# How does a nanobody fit a bacterial monooxygenase?

The target is an antibiotic biosynthesis monooxygenase from Actinomycetota: MTVVLAVTWVAREGEGDAVAALLRQLMPLSRAEPGCLQYDAHRDPEEPNTFFLFERYADDDALDAHSGSDYFRELVLGQALPLLASRQRTTLTPLT

The starting binder is a nanobody: QVQLVESGGGLVQAGGSLRLSCAASGFVSRIFATGWYRQAPGKEREFVAAIVRAGGTTYYADSVKGRFTISRDNAKNTVYLQMNSLKPEDTAVYYCAVDLNMSITDEEGYDYWGQGTQVTVSS

This is the structural model for those sequences.
Amino acid sequence: MTVVLAVTWVAREGEGDAVAALLRQLMPLSRAEPGCLQYDAHRDPEEPNTFFLFERYADDDALDAHSGSDYFRELVLGQALPLLASRQRTTLTPLT
Amino acid sequence: QVQLVESGGGLVQAGGSLRLSCAASGFVSRIFATGWYRQAPGKEREFVAAIVRAGGTTYYADSVKGRFTISRDNAKNTVYLQMNSLKPEDTAVYYCAVDLNMSITDEEGYDYWGQGTQVTVSS
């Protein structure tokens, strides 16, 4: 079953451009995964520290491959997470 | 919904060891990380350790580093806390909790909590 994530990241004061740069790296890496169906990052033009990510994975194993990857550990856990003031992740099911 | 069941608590002498278990059921694919928190009488609940489910990255409070080891068995959807070299100050109710939002050490980001298991370390 397709796994859909709606993710909001809010960067700490002064860190918005650094988070944007990390997301620019994450998009092609994520999209190259066989099980990643969609990975789109967006920046709020009115709140430039706020980012919205829309992600779709083929199944639970595909999401685990993403979250368990070396680049996720390095870029998300190691670099992005310390720059964030808040994060919210909602797991969704497509309406059929 | 994720349901959590802790086990393994008890009474142990200082210097001893215990292994806590946290078994998860329900929509376990939603779990980003599983953590252990503890609360001693009269104190606020504090972070102990966490593990990211998919990649296995671990985090520890300074007070337990070198003595406690968190691990997981994803096939069983179970997380373990091996507690060695226990001290009387480790006496607390230990709670497992699941983190859906990449909070890791931030208690407010943990969404589902177990009922707790008592650990008592006697001198």
């Amino acid at each position: 079953m397709t796994v859909v994530l709606a993710v909001t990241w809010v960067a700490r004061e002064g860190e918005g451009d650094a988070v944007a740069a990390l997301l620019r790296q994450l998009m092609p890496l994520s999209r190259a995964e066989p099980g990643c169906l969609q990975y789109d990052a967006h920046r709020d033009p009115e709140e430039p520290n706020t980012f919205f990510l829309f992600e779709r994975y083929a199944d639970d194993d595909a999401l685990d491959a993403h979250s368990g990857s070396d680049y996720f550990r390095e870029l998300v856990l190691g670099q992005a997470l310390p720059l964030l003031a808040s994060r919210q992740r909602t797991t969704l099911t497509p309406l059929t | 919904q994720v349901q959590l069941v802790e086990s393994g608590g008890g009474l142990v002498q200082a210097g001893g060891s215990l292994r806590l278990s946290c078994a998860a059921s329900g929509f376990v694919s939603r779990i980003f990380a599983t953590g252990w928190y503890r609360q001693a009488p009269g104190k606020e609940r504090e972070f102990v350790a966490a593990i990211v489910r998919a990649g296995g990255t671990t985090y520890y409070a300074d007070s337990v580093k070198g003595r406690f080891t968190i691990s997981r068995d994803n096939a069983k959807n179970t997380v373990y806390l091996q507690m060695n070299s226990l001290k009387p100050e480790d006496t607390a109710v230990y709670y497992c909790a699941v983190d859906l939002n990449m909070s890791i050490t931030d208690e407010e980001g943990y969404d589902y909590w177990g009922q707790g298991t008592q650990v008592t370390v006697s001198s």

The target site has a helical side, including Asp60, Asp64, Ser67, Phe72, Leu77 and Leu81, and a strand side, including Val3, Trp9, Arg87 to Arg89 and Thr91. All structures and binding outcomes here come from computation, not experiment.

Numbering is sequential along each chain. Edited residues belong to the binder, and the residues they touch belong to the target. Each candidate is made from the baseline, the best design so far.

## Candidate 1

In CDR1, Ser29 hydrogen-bonds to target Asp60. In CDR3, Asn101 touches Gln88 and bonds to the Arg89 backbone. Would Ser29→Ile with Asn101→Tyr bind more weakly than the baseline, or more strongly?

Result: Much more weakly, the prediction says. No reliable binding arrangement emerges. Either larger side chain could disrupt a polar contact, and isoleucine cannot replace serine's hydroxyl.

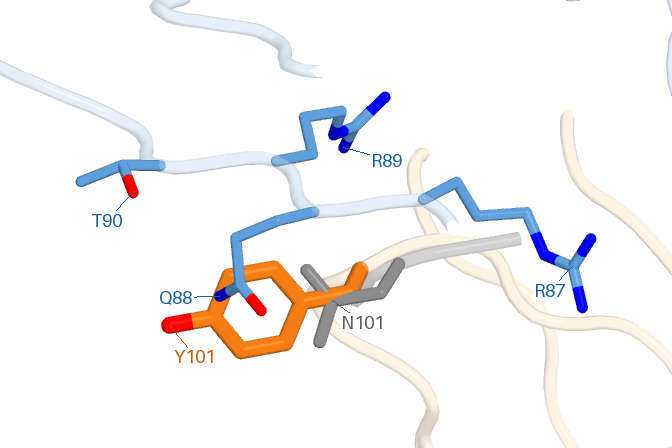
Asn101→Tyr overlaid on the baseline pose near target Arg87 to Thr90, with the old side chain gray, the new one orange and the target blue. The close-ups each come from a single predicted structure, whose polar contacts are dashed; the text goes by what most predictions agree on, which may be fewer bonds.

## Candidate 2

Arg53, in CDR2, forms a salt bridge with target Asp64, while Asn101 lies along Gln88 and Arg89. Does Arg53→Glu with Asn101→Asp retain less affinity?

Result: Yes, far less is predicted. Glu53 finds no stable partner, plausibly because Asp64 repels it. Asp101 touches Arg89 but loses the backbone bond. A new salt bridge from binder Asp106 to Arg87 does not compensate.

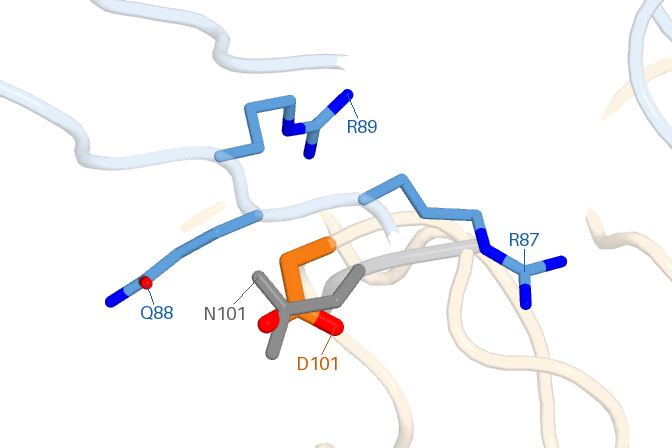
Asn101→Asp beside target Arg87, Gln88 and Arg89.

## Candidate 3

Arg30 in CDR1 rests against target Thr91, and Gly55 in CDR2 grazes Ser67 and Gly68. How does Arg30→Lys with Gly55→Asn stack up against the baseline?

Result: Behind it in predicted binding. Lys30 keeps Thr91 and adds a backbone bond to Arg89. Asn55 bonds to the Ser67 backbone and touches Arg73. These added contacts do not explain the loss.

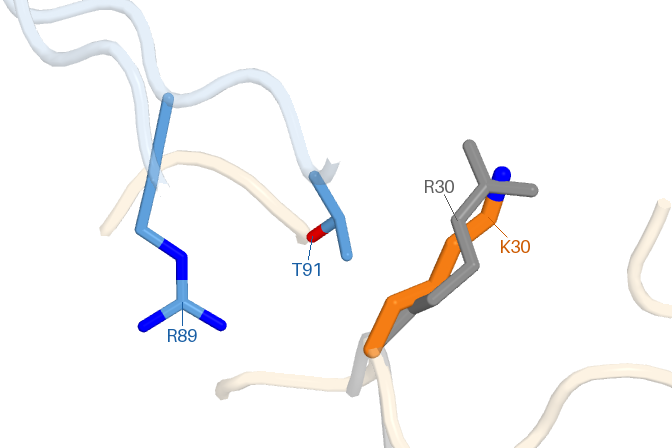
Arg30→Lys beside target Arg89 and Thr91.

## Candidate 4

Leu100, in CDR3, hydrogen-bonds to target Arg89 through its backbone. What is the net effect of Leu100→Ile?

Result: A predicted gain, making this the new baseline. The backbone bond persists, binder Asn101 reaches Arg87 and binder Met102 reaches Arg89, though some other contacts lapse. Isoleucine branches close to the backbone, which may favor an extended shape beside the target strand.

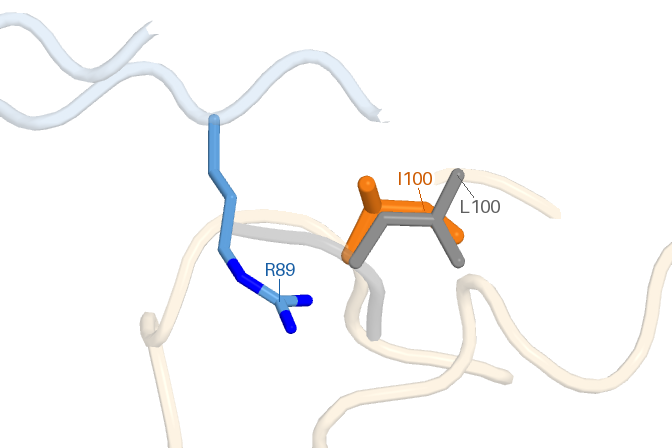
Leu100→Ile beside target Arg89.

## Candidate 5

Ala54, in CDR2, sits against target Asp64 and Ser67. Should I expect Ala54→Gln to leave binding intact, or change it?

Result: Expect a change for the worse. Gln54 touches Leu63 and Asp64, but binder Arg53 loses its Asp64 salt bridge and Ile100 its bond to Arg89. The added side chain may nudge the binder out of position.

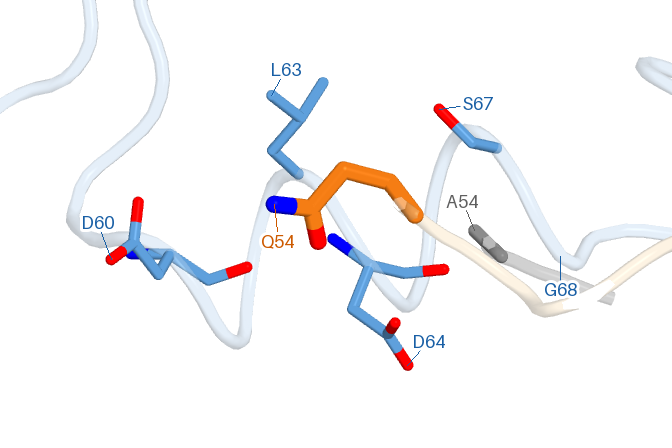
Ala54→Gln among target Asp60, Leu63, Asp64, Ser67 and Gly68.

## Candidate 6

Asn101 lines target Arg87 to Arg89, and its neighbor Met102 nestles among Phe72, Leu81, Arg87 and Arg89. Does Asn101→Trp with Met102→Gln raise binding?

Result: No, predicted binding falls sharply, and the binder's placement becomes uncertain. Tryptophan may crowd the strand, or polar glutamine may suit the partly hydrophobic pocket poorly.

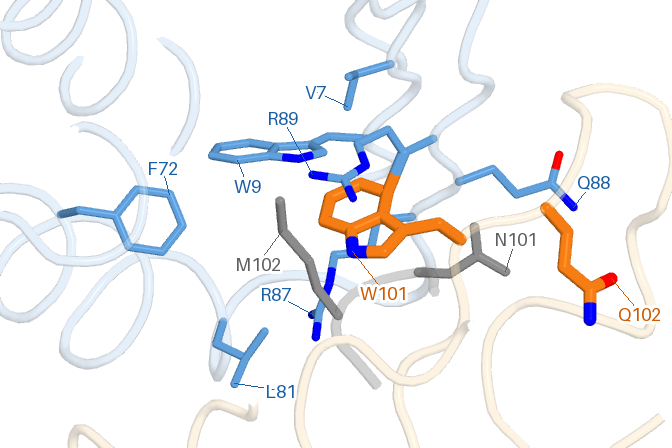
Asn101→Trp and Met102→Gln near target Trp9, Phe72, Leu81 and Arg87 to Arg89.

## Candidate 7

Val52, in CDR2, only brushes target Leu77. Would Val52→Tyr bind more weakly or more strongly?

Result: Far more weakly, most likely. No dependable complex is modelled. A light contact need not mean spare room: the ring may collide with the target or distort the binder's own loop.

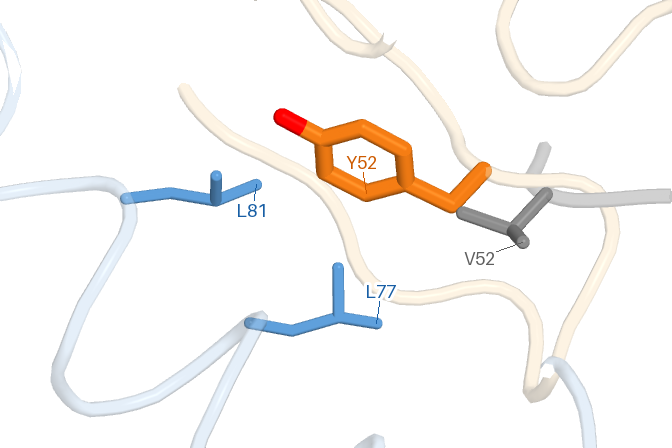
Val52→Tyr near target Leu77 and Leu81.

## Candidate 8

Gly55 skims target Gly68, and the backbone of Ile100 bonds to Arg89. Does Gly55→Asp with Ile100→Tyr retain less affinity?

Result: Yes, much less in the model. Asp55 meets Gly68 and Tyr100 keeps the backbone bond, but binder Ala54, Asn101 and Met102 lose contacts. Giving up glycine's flexibility or isoleucine's branching could be responsible.

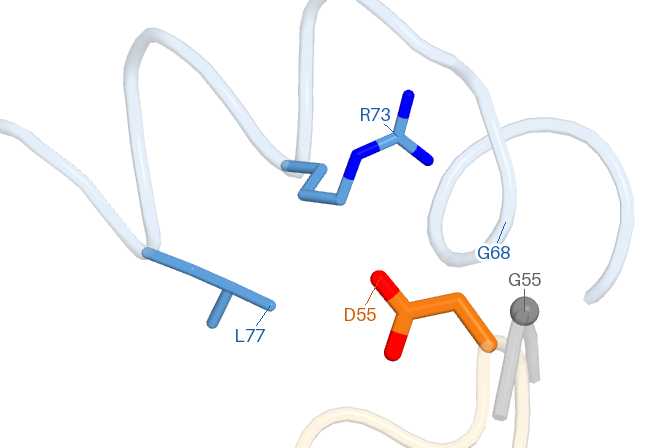
Gly55→Asp near target Gly68, Arg73 and Leu77.

## Candidate 9

Ala54 touches target Asp64 and Ser67, while Ile100 holds Arg89 through its backbone. How does Ala54→Gly with Ile100→Thr compare with the baseline?

Result: It is predicted to come out ahead, and both edits carry forward. Gly54 just grazes the helix, and Thr100 keeps the backbone bond. Binder Ser29 picks up Val3 and a hydrogen bond to Asp60, and Arg30 regains Thr91. Glycine may let the binder settle closer while threonine preserves the branching, but their contributions cannot be separated.

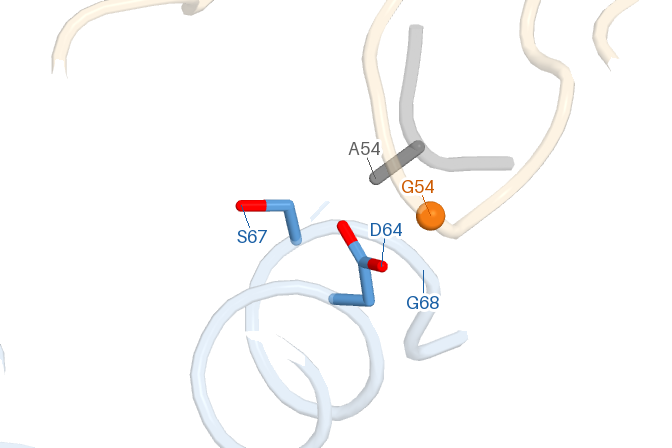
Ala54→Gly beside target Asp64, Ser67 and Gly68.

## Candidate 10

Ser29 now touches target Val3 and hydrogen-bonds to Asp60. What is the net effect of Ser29→Asp?

Result: A large computed loss in binding. Asp29 puts a negative charge beside Asp60, and binder Arg53 loses the salt bridge it has there in the baseline. Repulsion between the carboxylates probably unsettles this corner.

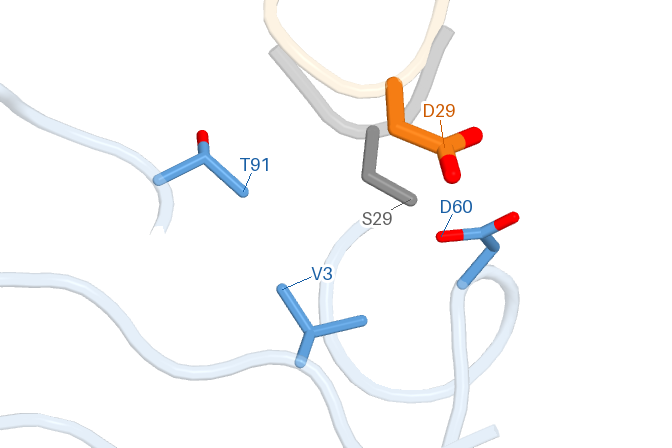
Ser29→Asp near target Val3, Asp60 and Thr91.

## Candidate 11

Arg30 touches target Thr91 and makes a backbone bond to Arg89. Arg53 forms salt bridges with Asp60 and Asp64 and touches Leu63. Should I expect Arg30→Ala with Arg53→His to change binding?

Result: Yes, expect it to weaken. Ala30 keeps the old contacts, whereas His53 holds nothing consistently, and binder Arg72 loses its salt bridge to Asp64. Histidine, shorter than arginine and mostly neutral, is the likelier cause.

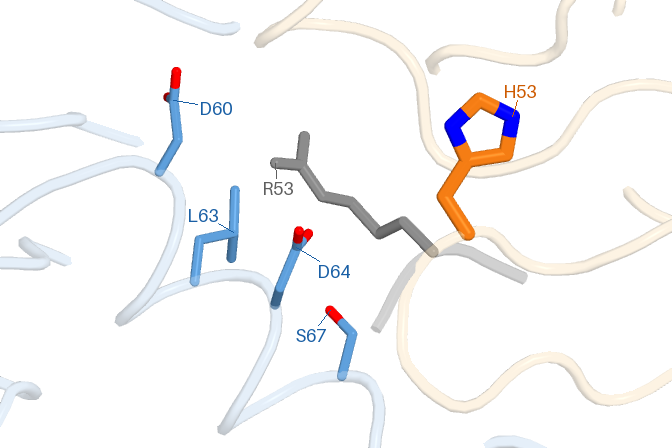
Arg53→His near target Asp60, Leu63, Asp64 and Ser67.

## Candidate 12

Arg30 engages target Arg89 and Thr91, while Asn101 touches Gln88 and bonds to the Arg89 backbone. Does Arg30→Ser with Asn101→Gln raise binding?

Result: It does in the prediction, and this becomes the baseline. Both positions keep their contacts, Gln101 also leans on Arg89, and binder Phe27 reaches Thr93. Glutamine's extra length may fit the strand better, or removing a positive charge near Arg89 may help. Neither edit is tested alone.

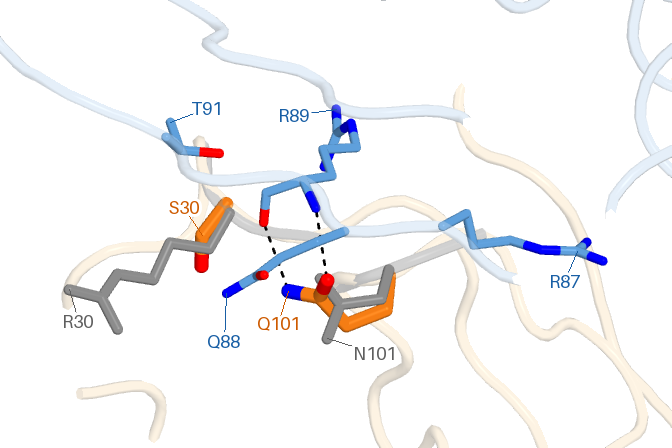
Asn101→Gln and Arg30→Ser beside target Arg87 to Arg89 and Thr91.

## Candidate 13

Ser29 contacts target Val3 and Asp60, and Ser30 contacts Arg89 and Thr91. Would Ser29→Gly with Ser30→Asp bind more weakly or more strongly?

Result: More weakly, by prediction. Both new residues hydrogen-bond to Arg89 and Thr91, but the Asp60 bond disappears, as do the contacts of binder Phe27 with Thr93 and Thr100 with Arg89. The new bonds may come at the price of shifting the loops.

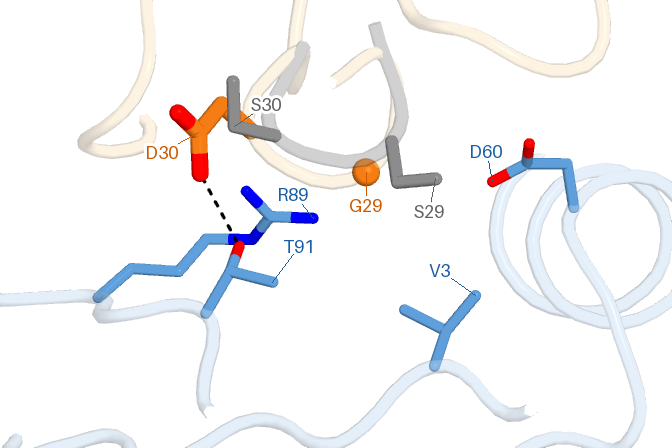
Ser29→Gly and Ser30→Asp near target Val3, Asp60, Arg89 and Thr91.

## Candidate 14

Ser29 bonds to target Asp60, and the Thr100 backbone to Arg89. Does Ser29→Asp with Thr100→Tyr retain less affinity?

Result: Yes, predicted affinity drops steeply. Asp29 again crowds the like-charged Asp60. Tyr100 keeps the backbone bond, but binder Phe32 loses Leu77 and Arg89. Since Ser29→Asp alone already brings a large loss, tyrosine's share is unclear.

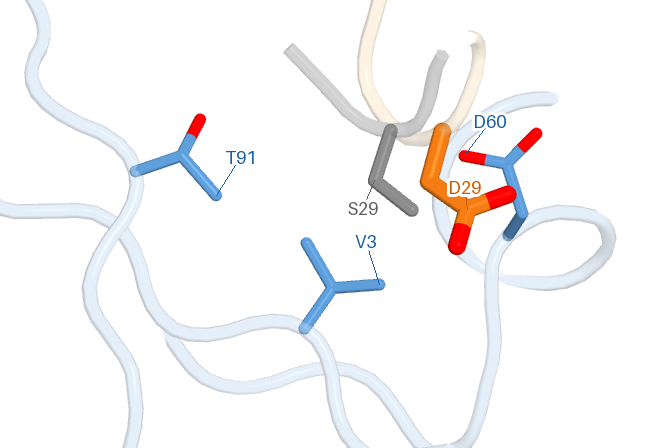
Ser29→Asp beside target Val3, Asp60 and Thr91.

## Candidate 15

Gly54 makes only glancing contact with target Asp64 and Gly68. How does Gly54→Ser stack up against the baseline?

Result: Far behind in modelled binding. Ser54 hydrogen-bonds to Asp64 and touches Ser67, yet binder Arg53 loses Asp60 and Leu63, and Ser29 loses Val3. As with glutamine here, a side chain seems to gain local contact at its neighbor's expense.

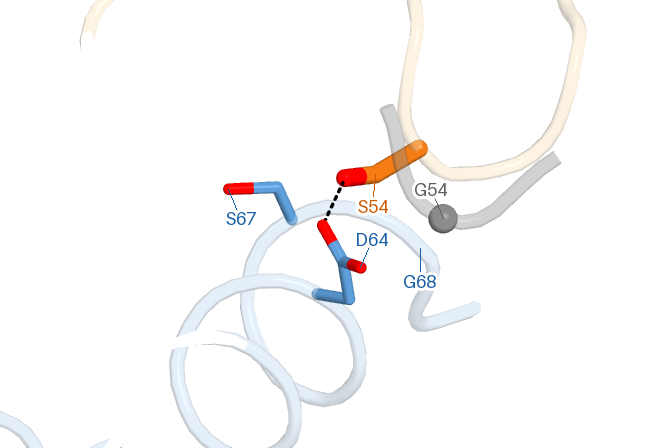
Gly54→Ser beside target Asp64, Ser67 and Gly68.

## Candidate 16

Phe27, in CDR1, covers target Thr91 and Thr93. Arg53 bridges Asp60 and Asp64 and lies against Leu63 and Ser67. What is the net effect of Phe27→Leu with Arg53→His?

Result: A large predicted loss. Neither replacement keeps a lasting contact, and binder Ser29 and Arg72 lose their links to the aspartates. Histidine again seems unable to anchor the acidic patch, and leucine may lack the ring's reach.

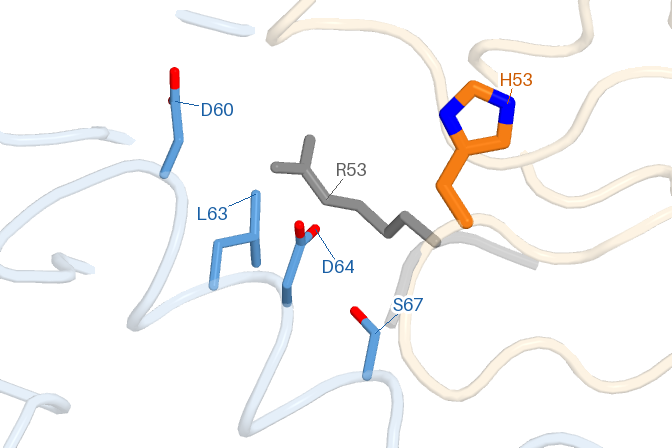
Arg53→His facing target Asp60, Leu63, Asp64 and Ser67.

## Candidate 17

Gln101 lies along target Gln88 and Arg89. Met102 touches Leu81 and Arg89 and makes a backbone bond to Arg87. Should I expect Gln101→Tyr with Met102→Gln to leave binding intact?

Result: No, expect it to become much weaker. Tyr101 merely skims the strand, without the bond to the Arg89 backbone. Gln102 stays in the pocket and hydrogen-bonds to Trp9, but loses the backbone bond to Arg87. Together they appear to loosen CDR3's hold on the strand.

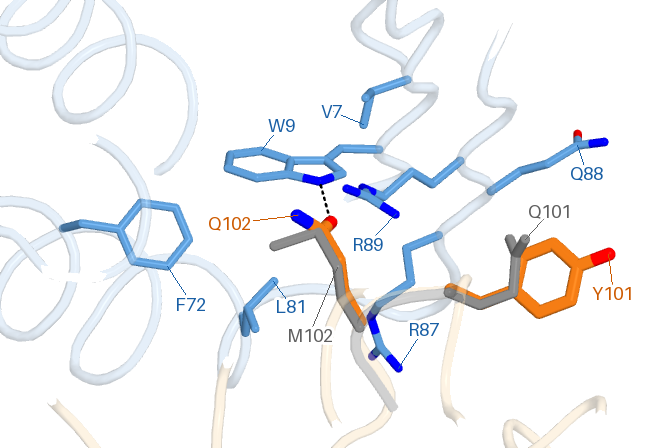
Met102→Gln and Gln101→Tyr near target Trp9, Phe72, Leu81 and Arg87 to Arg89.

## Candidate 18

Phe32, in CDR1, sits against target Phe72, Leu77 and Arg89, while Gly54 brushes Asp64 and Gly68. Does Phe32→Pro with Gly54→Val raise binding?

Result: No, it lowers predicted binding greatly, leaving no trustworthy arrangement. Proline removes the aromatic ring and constrains the backbone, while valine adds bulk beside the helix. Either could be enough.

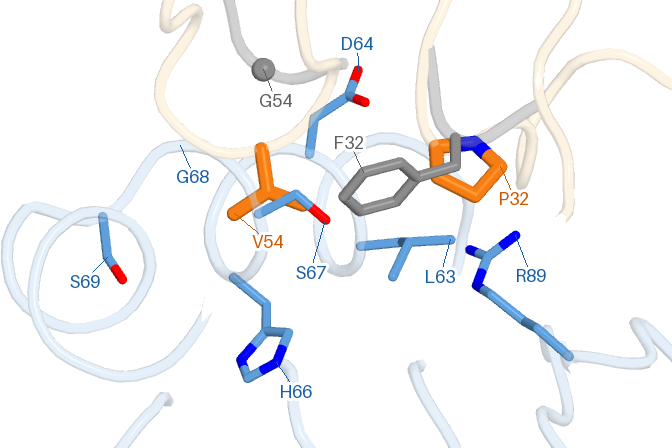
Phe32→Pro and Gly54→Val overlaid on the baseline pose near target Leu63, Asp64, Ser67, Gly68 and Arg89.

## Which design comes out best?

Candidate 12 does, with a confidently modelled interface and far better predicted binding than the start. Its accumulated edits are Arg30→Ser, Ala54→Gly, Leu100→Thr and Asn101→Gln.

Its sequence is: QVQLVESGGGLVQAGGSLRLSCAASGFVSSIFATGWYRQAPGKEREFVAAIVRGGGTTYYADSVKGRFTISRDNAKNTVYLQMNSLKPEDTAVYYCAVDTQMSITDEEGYDYWGQGTQVTVSS

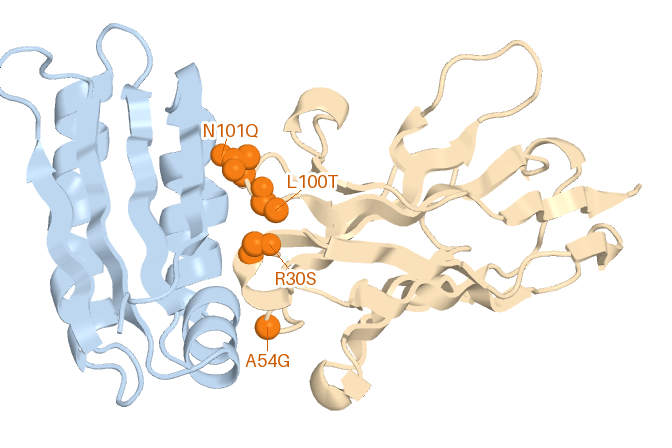
The final complex, with the target pale blue, the binder pale orange and side chains that differ from the start as orange spheres.

## What does this target want from a binder?

At target Asp60 and Asp64, the predictions favor long, positive side chains and a small hydrogen-bond donor. Binder Arg53 spans both aspartates, Ser29 bonds to Asp60, and framework Arg72 and Asn74 engage Asp64. Next door, position 54 does best as glycine, which seems to leave Arg53 room to reach its partners.

Along the target strand, they favor hydrogen bonds involving the backbone, made by binder positions 30 and 100 to 102. The preferred choices are serine at 30, a residue branched near the backbone (threonine or isoleucine) at 100, and a slender amide, glutamine in the best design, at 101.

Nonpolar contacts complete the modelled interface: binder Phe32 against target Phe72 and Leu77, Met102 against Leu81, and Phe27 over Thr91 and Thr93. These binder residues are only replaced in paired edits, so their individual importance is inferred.

The clearest things to avoid, according to the predictions, are aspartate at binder position 29, tyrosine at 52, and serine or glutamine at 54. Replacing Arg53 or Gly55, or putting aromatic rings at 100 or 101, also fares badly, though always alongside another edit. A new hydrogen bond seems a poor trade when it displaces the contacts already holding the binder in place.